# Varying a nanobody against FliT

The target is the flagellar protein FliT from Pantoea.

Target sequence: MHSQQVSINVYALAIRKLAAAHQTGEDLSDVKHQVDAVIQAMKEEMAVDKMVQIEMWGELLTILDSCSRNTAHPSWITVINHARYRVKSRKNTAVQYYRQISA

Starting nanobody, numbered sequentially along the chain: QVQLQESGGGLVQAGGSLRLSCAGSGRISNTVRMAWFRQAPGKEREFVSSIFPTINLTVYRDSVKGRFTIARDNAANAVYLQMNSLKPEDTAVYYCAAFISSSSRLYWGQGTQVTVSS

All structures and binding changes here are computed predictions, not measurements.

## CDR1 and its neighbours

The first mutant combines V32I and R33F in CDR1 with S50T and I55V in CDR2. The starting binder has no reliable placement on the target, so the old residues have no known partners. These changes are predicted to hurt binding. The mutant is also unplaced, leaving no contacts to explain why.

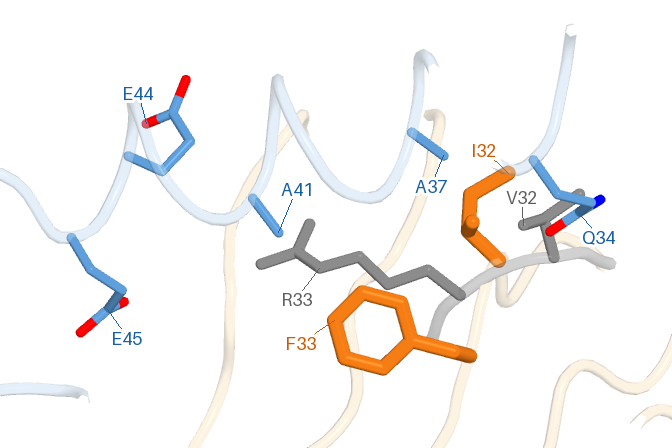
R33F and V32I near target Q34, A37, A41, E44 and E45, with old side chains gray, new ones orange and target residues blue. In every panel, a dashed line is a polar contact in that particular model; the text counts only contacts that most of the models share.

Again from the start, V32Q, S50D and F52I together disfavor predicted binding. The complex remains uncertain, and no single change can be blamed.

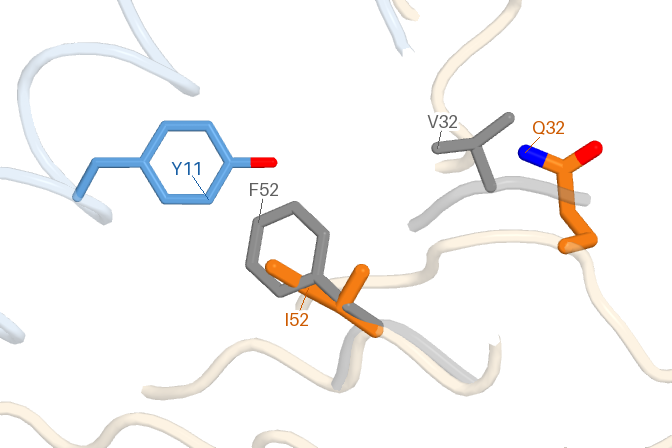
F52I and V32Q near target Y11, with the old binder overlaid on the new pose.

R33L alone trades a positive charge for a hydrocarbon side chain. In predicted binding it is a step backward from the start, still without a dependable pose.

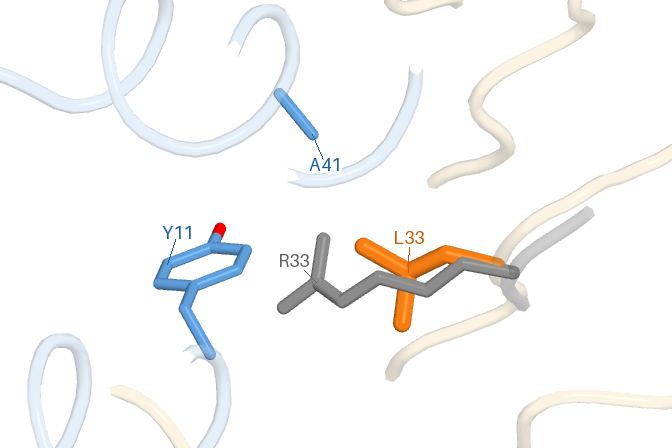
R33L near target Y11 and A41, with the old binder overlaid on the new pose.

Next come V32I, F52L and, in CDR3, F99L. The modeled complex suggests that they leave binding about the same. A pose does emerge, with binder I32 against target A37, L52 against target V38 and L99 without a lasting partner, but the start remains the current lead.

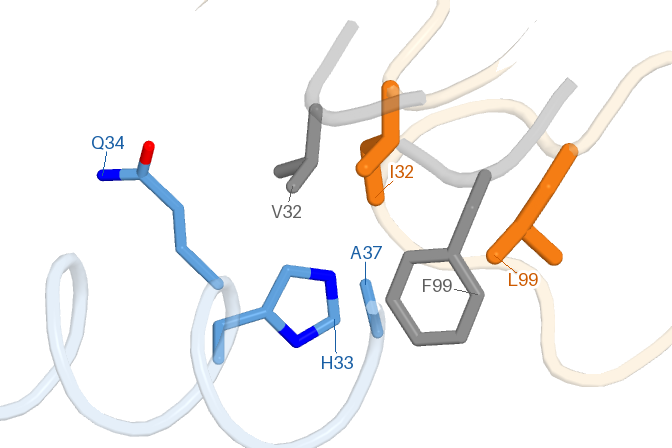
V32I and F99L near target H33, Q34 and A37.

R33E reverses the charge at position 33 and gives a weaker predicted hit than the start. No trustworthy pose is available to explain it.

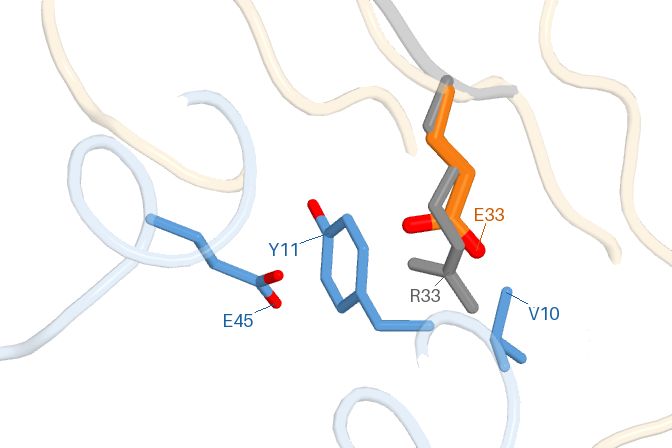
R33E near target V10, Y11 and E45, with the old binder overlaid on the new pose.

## The CDR2 loop

I55L moves a side-chain branch one carbon farther from the backbone. The change greatly helps predicted binding, and this mutant becomes the current lead. The complex is now well defined: binder L55 nestles against A14, K17 and L18 on a target helix, and a backbone hydrogen bond links it to K17. Both residues are hydrophobic and equal in size, so shape probably makes the difference.

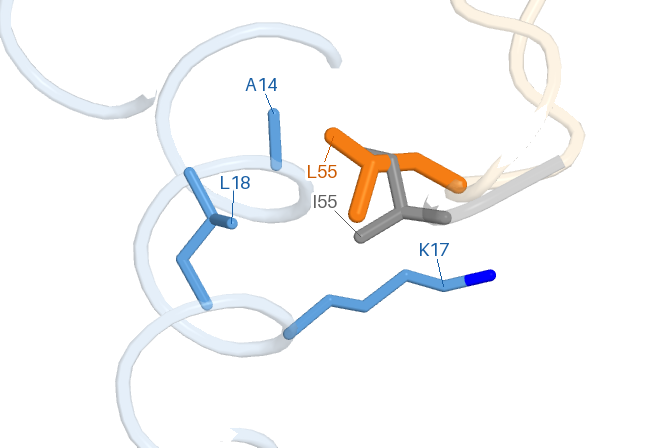
I55L near target A14, K17 and L18.

S50G, L57V and S101G all shorten side chains. In the current lead, S50 hydrogen-bonds to target E45, L57 lies against target L13, A14 and K17, and S101 grazes target H33. The combination strongly disfavors predicted binding, and the pose becomes unreliable. Losing a hydroxyl, shortening a hydrophobic contact and loosening the backbone with glycines could each contribute.

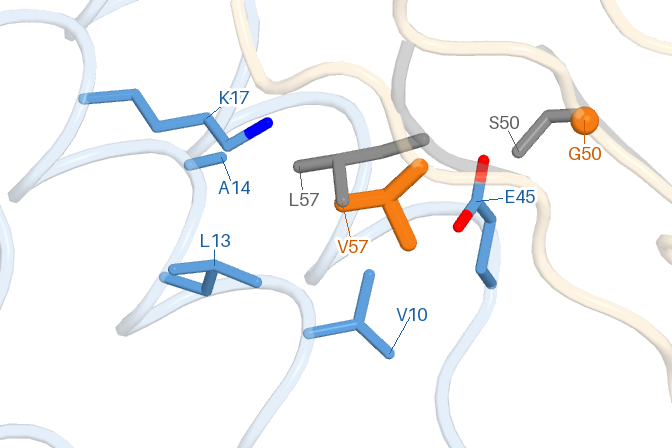
L57V and S50G near target V10, L13, A14, K17 and E45, with the mutant overlaid on the earlier pose.

## Around target A37, E44 and E45

The next mutant carries V32L, R33G, I100L and L106K. Beforehand, V32 meets target Q34 and A37, while R33 rests on target A41 and forms salt bridges with E44 and E45. I100 has no stable partner, and L106 only brushes E44.

The prediction is a large step backward from the current lead. L32 keeps the same partners, L100 grazes A37 and K106 pairs with E44. However, G33 makes no lasting contact, and binder S50 loses its bond to E45. Leaving that acidic residue without these partners may outweigh the new salt bridge.

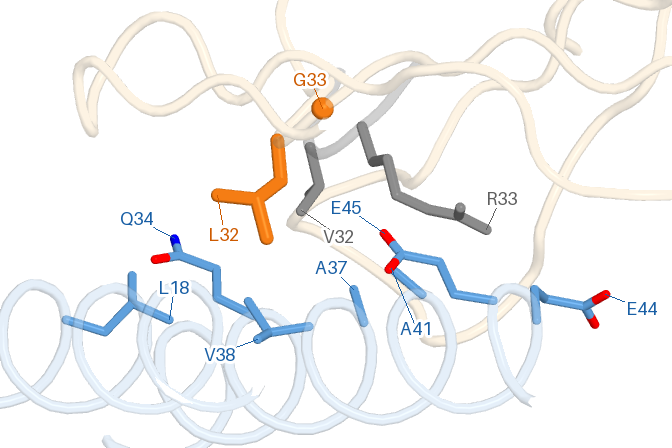
V32L and R33G near target Q34, A37, V38, A41, E44 and E45.

R33K, F52I, V59T and S104R follow. Besides the salt-bridging R33, they replace F52, which covers target V38 and A41, V59, which meets target V6 and V10, and the unengaged S104. The model suggests much looser binding and cannot settle on a pose. Keeping a positive charge at 33 is not enough here, perhaps because hydrophobic packing at 52 and 59 is disturbed too.

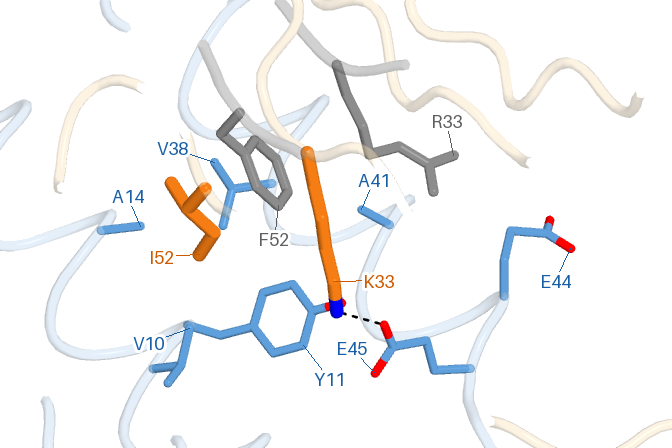
R33K and F52I near target V10, Y11, V38, A41, E44 and E45.

R33L returns, now alone on the current lead, where the arginine reaches target A41, E44 and E45. This binder is a far weaker predicted hit. Leucine still touches A41, but the salt bridges vanish, as does binder L55's backbone bond to target K17. A hydrocarbon side chain is probably a poor neighbour for the glutamates.

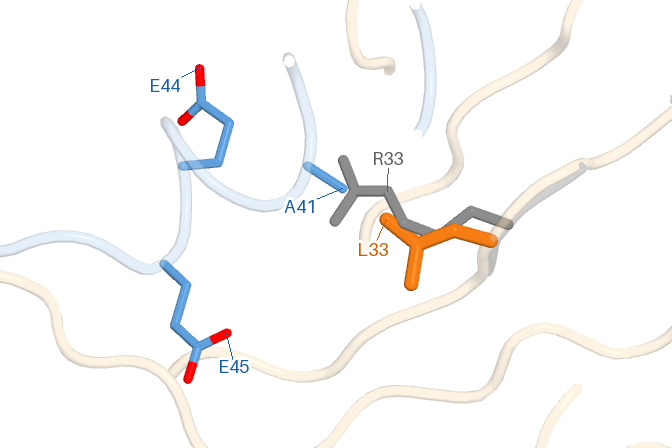
R33L near target A41, E44 and E45.

V32L, S104L and L106R replace the valine beside target Q34 and A37, an unengaged serine and the leucine brushing target E44. They greatly help predicted binding and join I55L in the current lead.

L32 retains its partners, L104 reaches target H33, and R106 forms a salt bridge with E44. Elsewhere, binder V59 gains target Y11 and framework D62 hydrogen-bonds to target S3. Added packing and charge pairing plausibly both help, though their shares are unknown. V32L and a positive residue at 106 also appeared alongside R33G, so neither guarantees a gain.

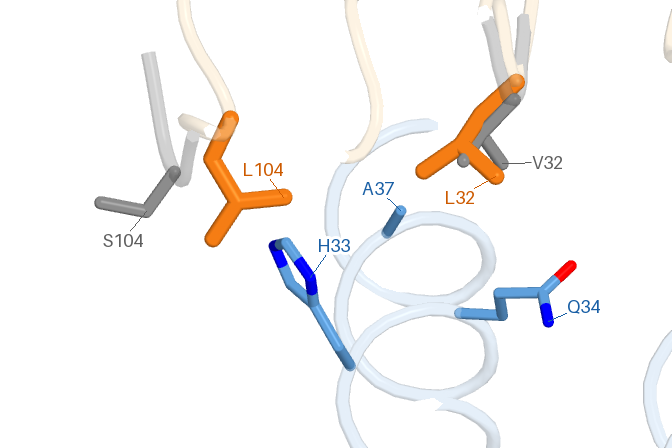
V32L and S104L near target H33, Q34 and A37.

R33S alone shortens the arginine that lies against target A41 and E45 and pairs with both glutamates. It disfavors predicted binding. Serine only skims E45, and although binder F99 gains target A37 and Q40, this apparently does not repay the lost salt bridges.

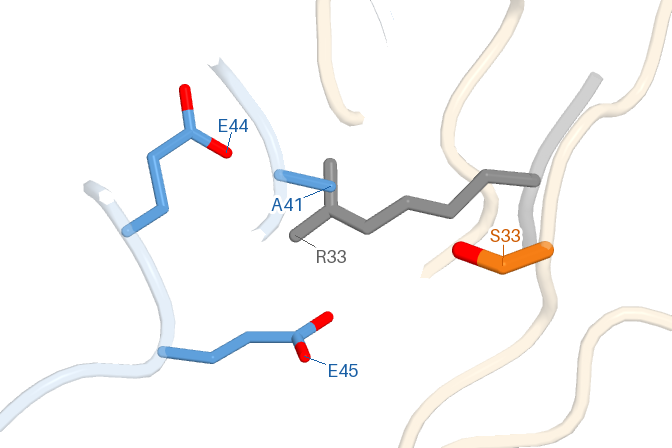
R33S near target A41, E44 and E45.

## The hydrophobic face of CDR2

F52W enlarges the ring covering target V38 and A41. In predicted binding, it falls far behind the current lead. Tryptophan keeps those partners, but binder V59 loses target Y11 and D62 loses target S3. The larger ring may nudge the binder out of position.

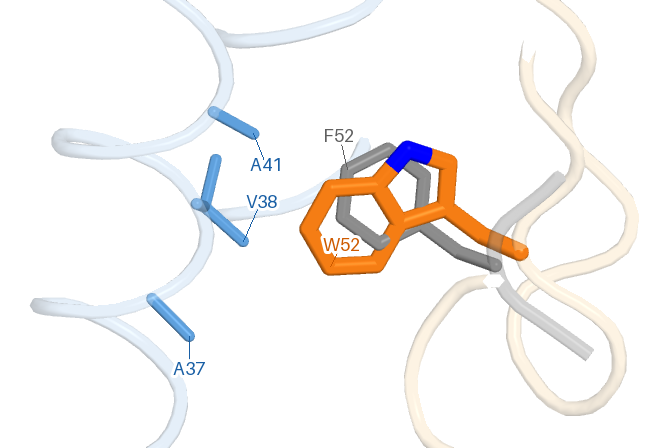
F52W near target A37, V38 and A41.

S50D, V59H and S103L alter the serine bonded to target E45, the valine against target V6, V10 and Y11, and a serine with no lasting partner. The model suggests much looser binding, with no reliable placement. Aspartate could repel E45, and histidine may fit the hydrophobic patch poorly, but neither is tested alone.

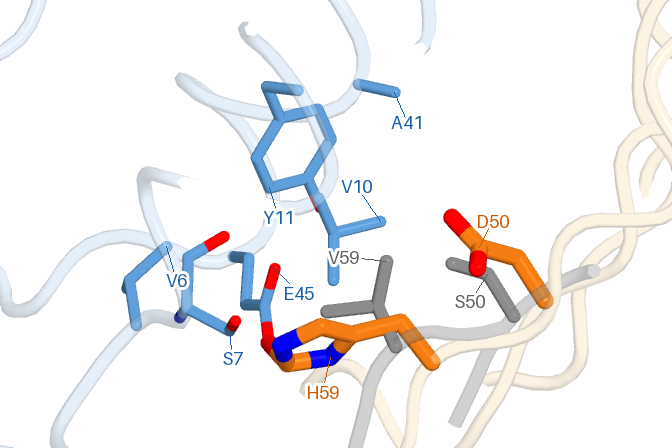
V59H and S50D near target V6, V10, Y11, A41 and E45.

L55I restores the original residue where leucine meets target A14, K17 and L18. This binder is a far weaker predicted hit than the current lead. Isoleucine touches the same residues, but the backbone bond to K17 disappears, and binder L57 and V59 lose target L13 and Y11, respectively. Branching next to the backbone probably keeps the loop from seating as well.

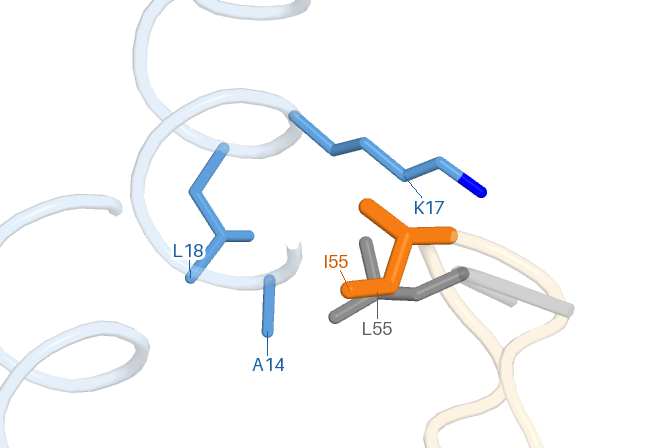
L55I near target A14, K17 and L18.

## The loops along the target helices

R33S now comes with T54K, N56D and F99L. R33 holds the salt bridges to target E44 and E45, while T54, N56 and F99 only graze target Q34, K17 and E44, respectively. Together the changes help predicted binding, and all four enter the current lead.

S33 skims E45, K54 has no stable partner and D56 still only grazes K17. L99, however, settles against target A37 and A41, while binder L32, F52 and S101 gain target V38, Y11 and Q34. Since R33S alone was unfavorable, its companions must compensate. Perhaps leucine uses room vacated by arginine, though no mutant isolates F99L.

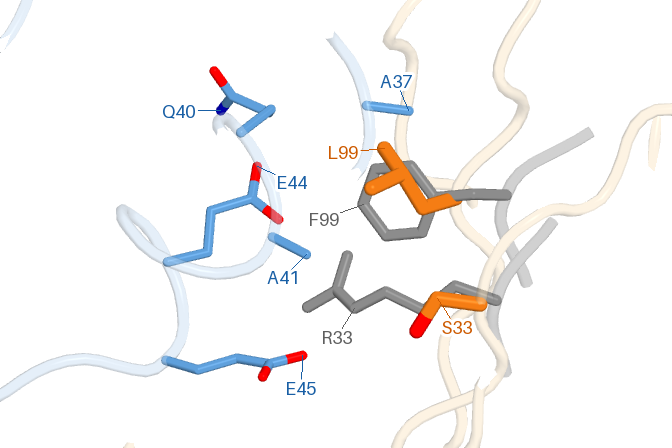
R33S and F99L near target A37, Q40, A41, E44 and E45.

L55H puts a polar ring in place of the leucine against target A14, K17 and L18. It disfavors predicted binding. Histidine keeps K17 and L18 but loses A14 and the backbone bond, again suggesting that this site suits leucine's shape.

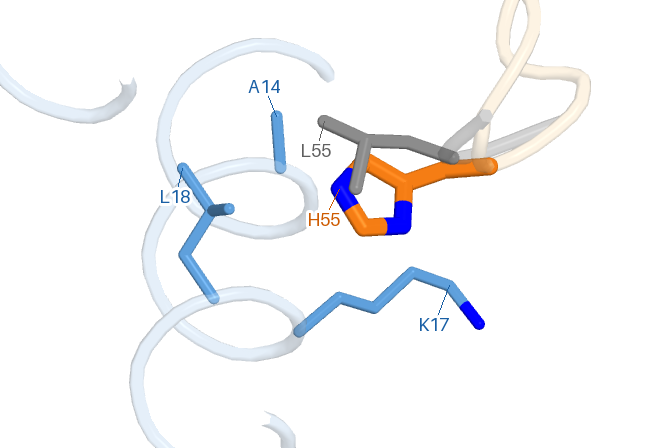
L55H near target A14, K17 and L18.

## What FliT wants from a binder

The best design carries V32L, R33S, T54K, I55L, N56D, F99L, S104L and L106R. It has a confidently modeled interface and is predicted to bind far better than the start.

Final sequence: QVQLQESGGGLVQAGGSLRLSCAGSGRISNTLSMAWFRQAPGKEREFVSSIFPKLDLTVYRDSVKGRFTIARDNAANAVYLQMNSLKPEDTAVYYCAALISSSLRRYWGQGTQVTVSS

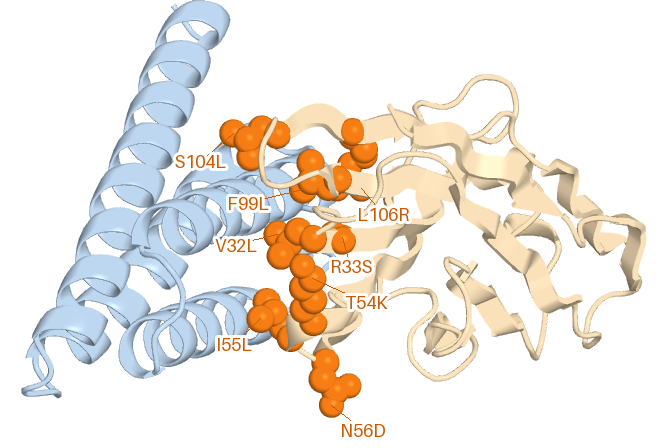
The whole final complex, with the target pale blue, the binder pale orange and side chains that differ from the start as orange spheres.

The predictions favor a hydrophobic CDR2 face. The clearest preference is leucine at binder position 55, against target A14, K17 and L18. Phenylalanine at 52 covers target Y11, V38 and A41, while L57 and V59 span target V6, V10, Y11, L13 and A14. Binder leucines at 32, 99 and 104 surround target A37, though each arrived with other changes.

Polar partners complete the modeled interface. Binder S50 hydrogen-bonds to target E45, R106 pairs with target E44, and framework R61 and D62 hold the target loop around S3 and Q5.

The predictions argue against isoleucine or histidine at 55, tryptophan at 52 and, less certainly, acid at 50 or polar residues at 59. They favor keeping R33 unless other changes make up for its loss.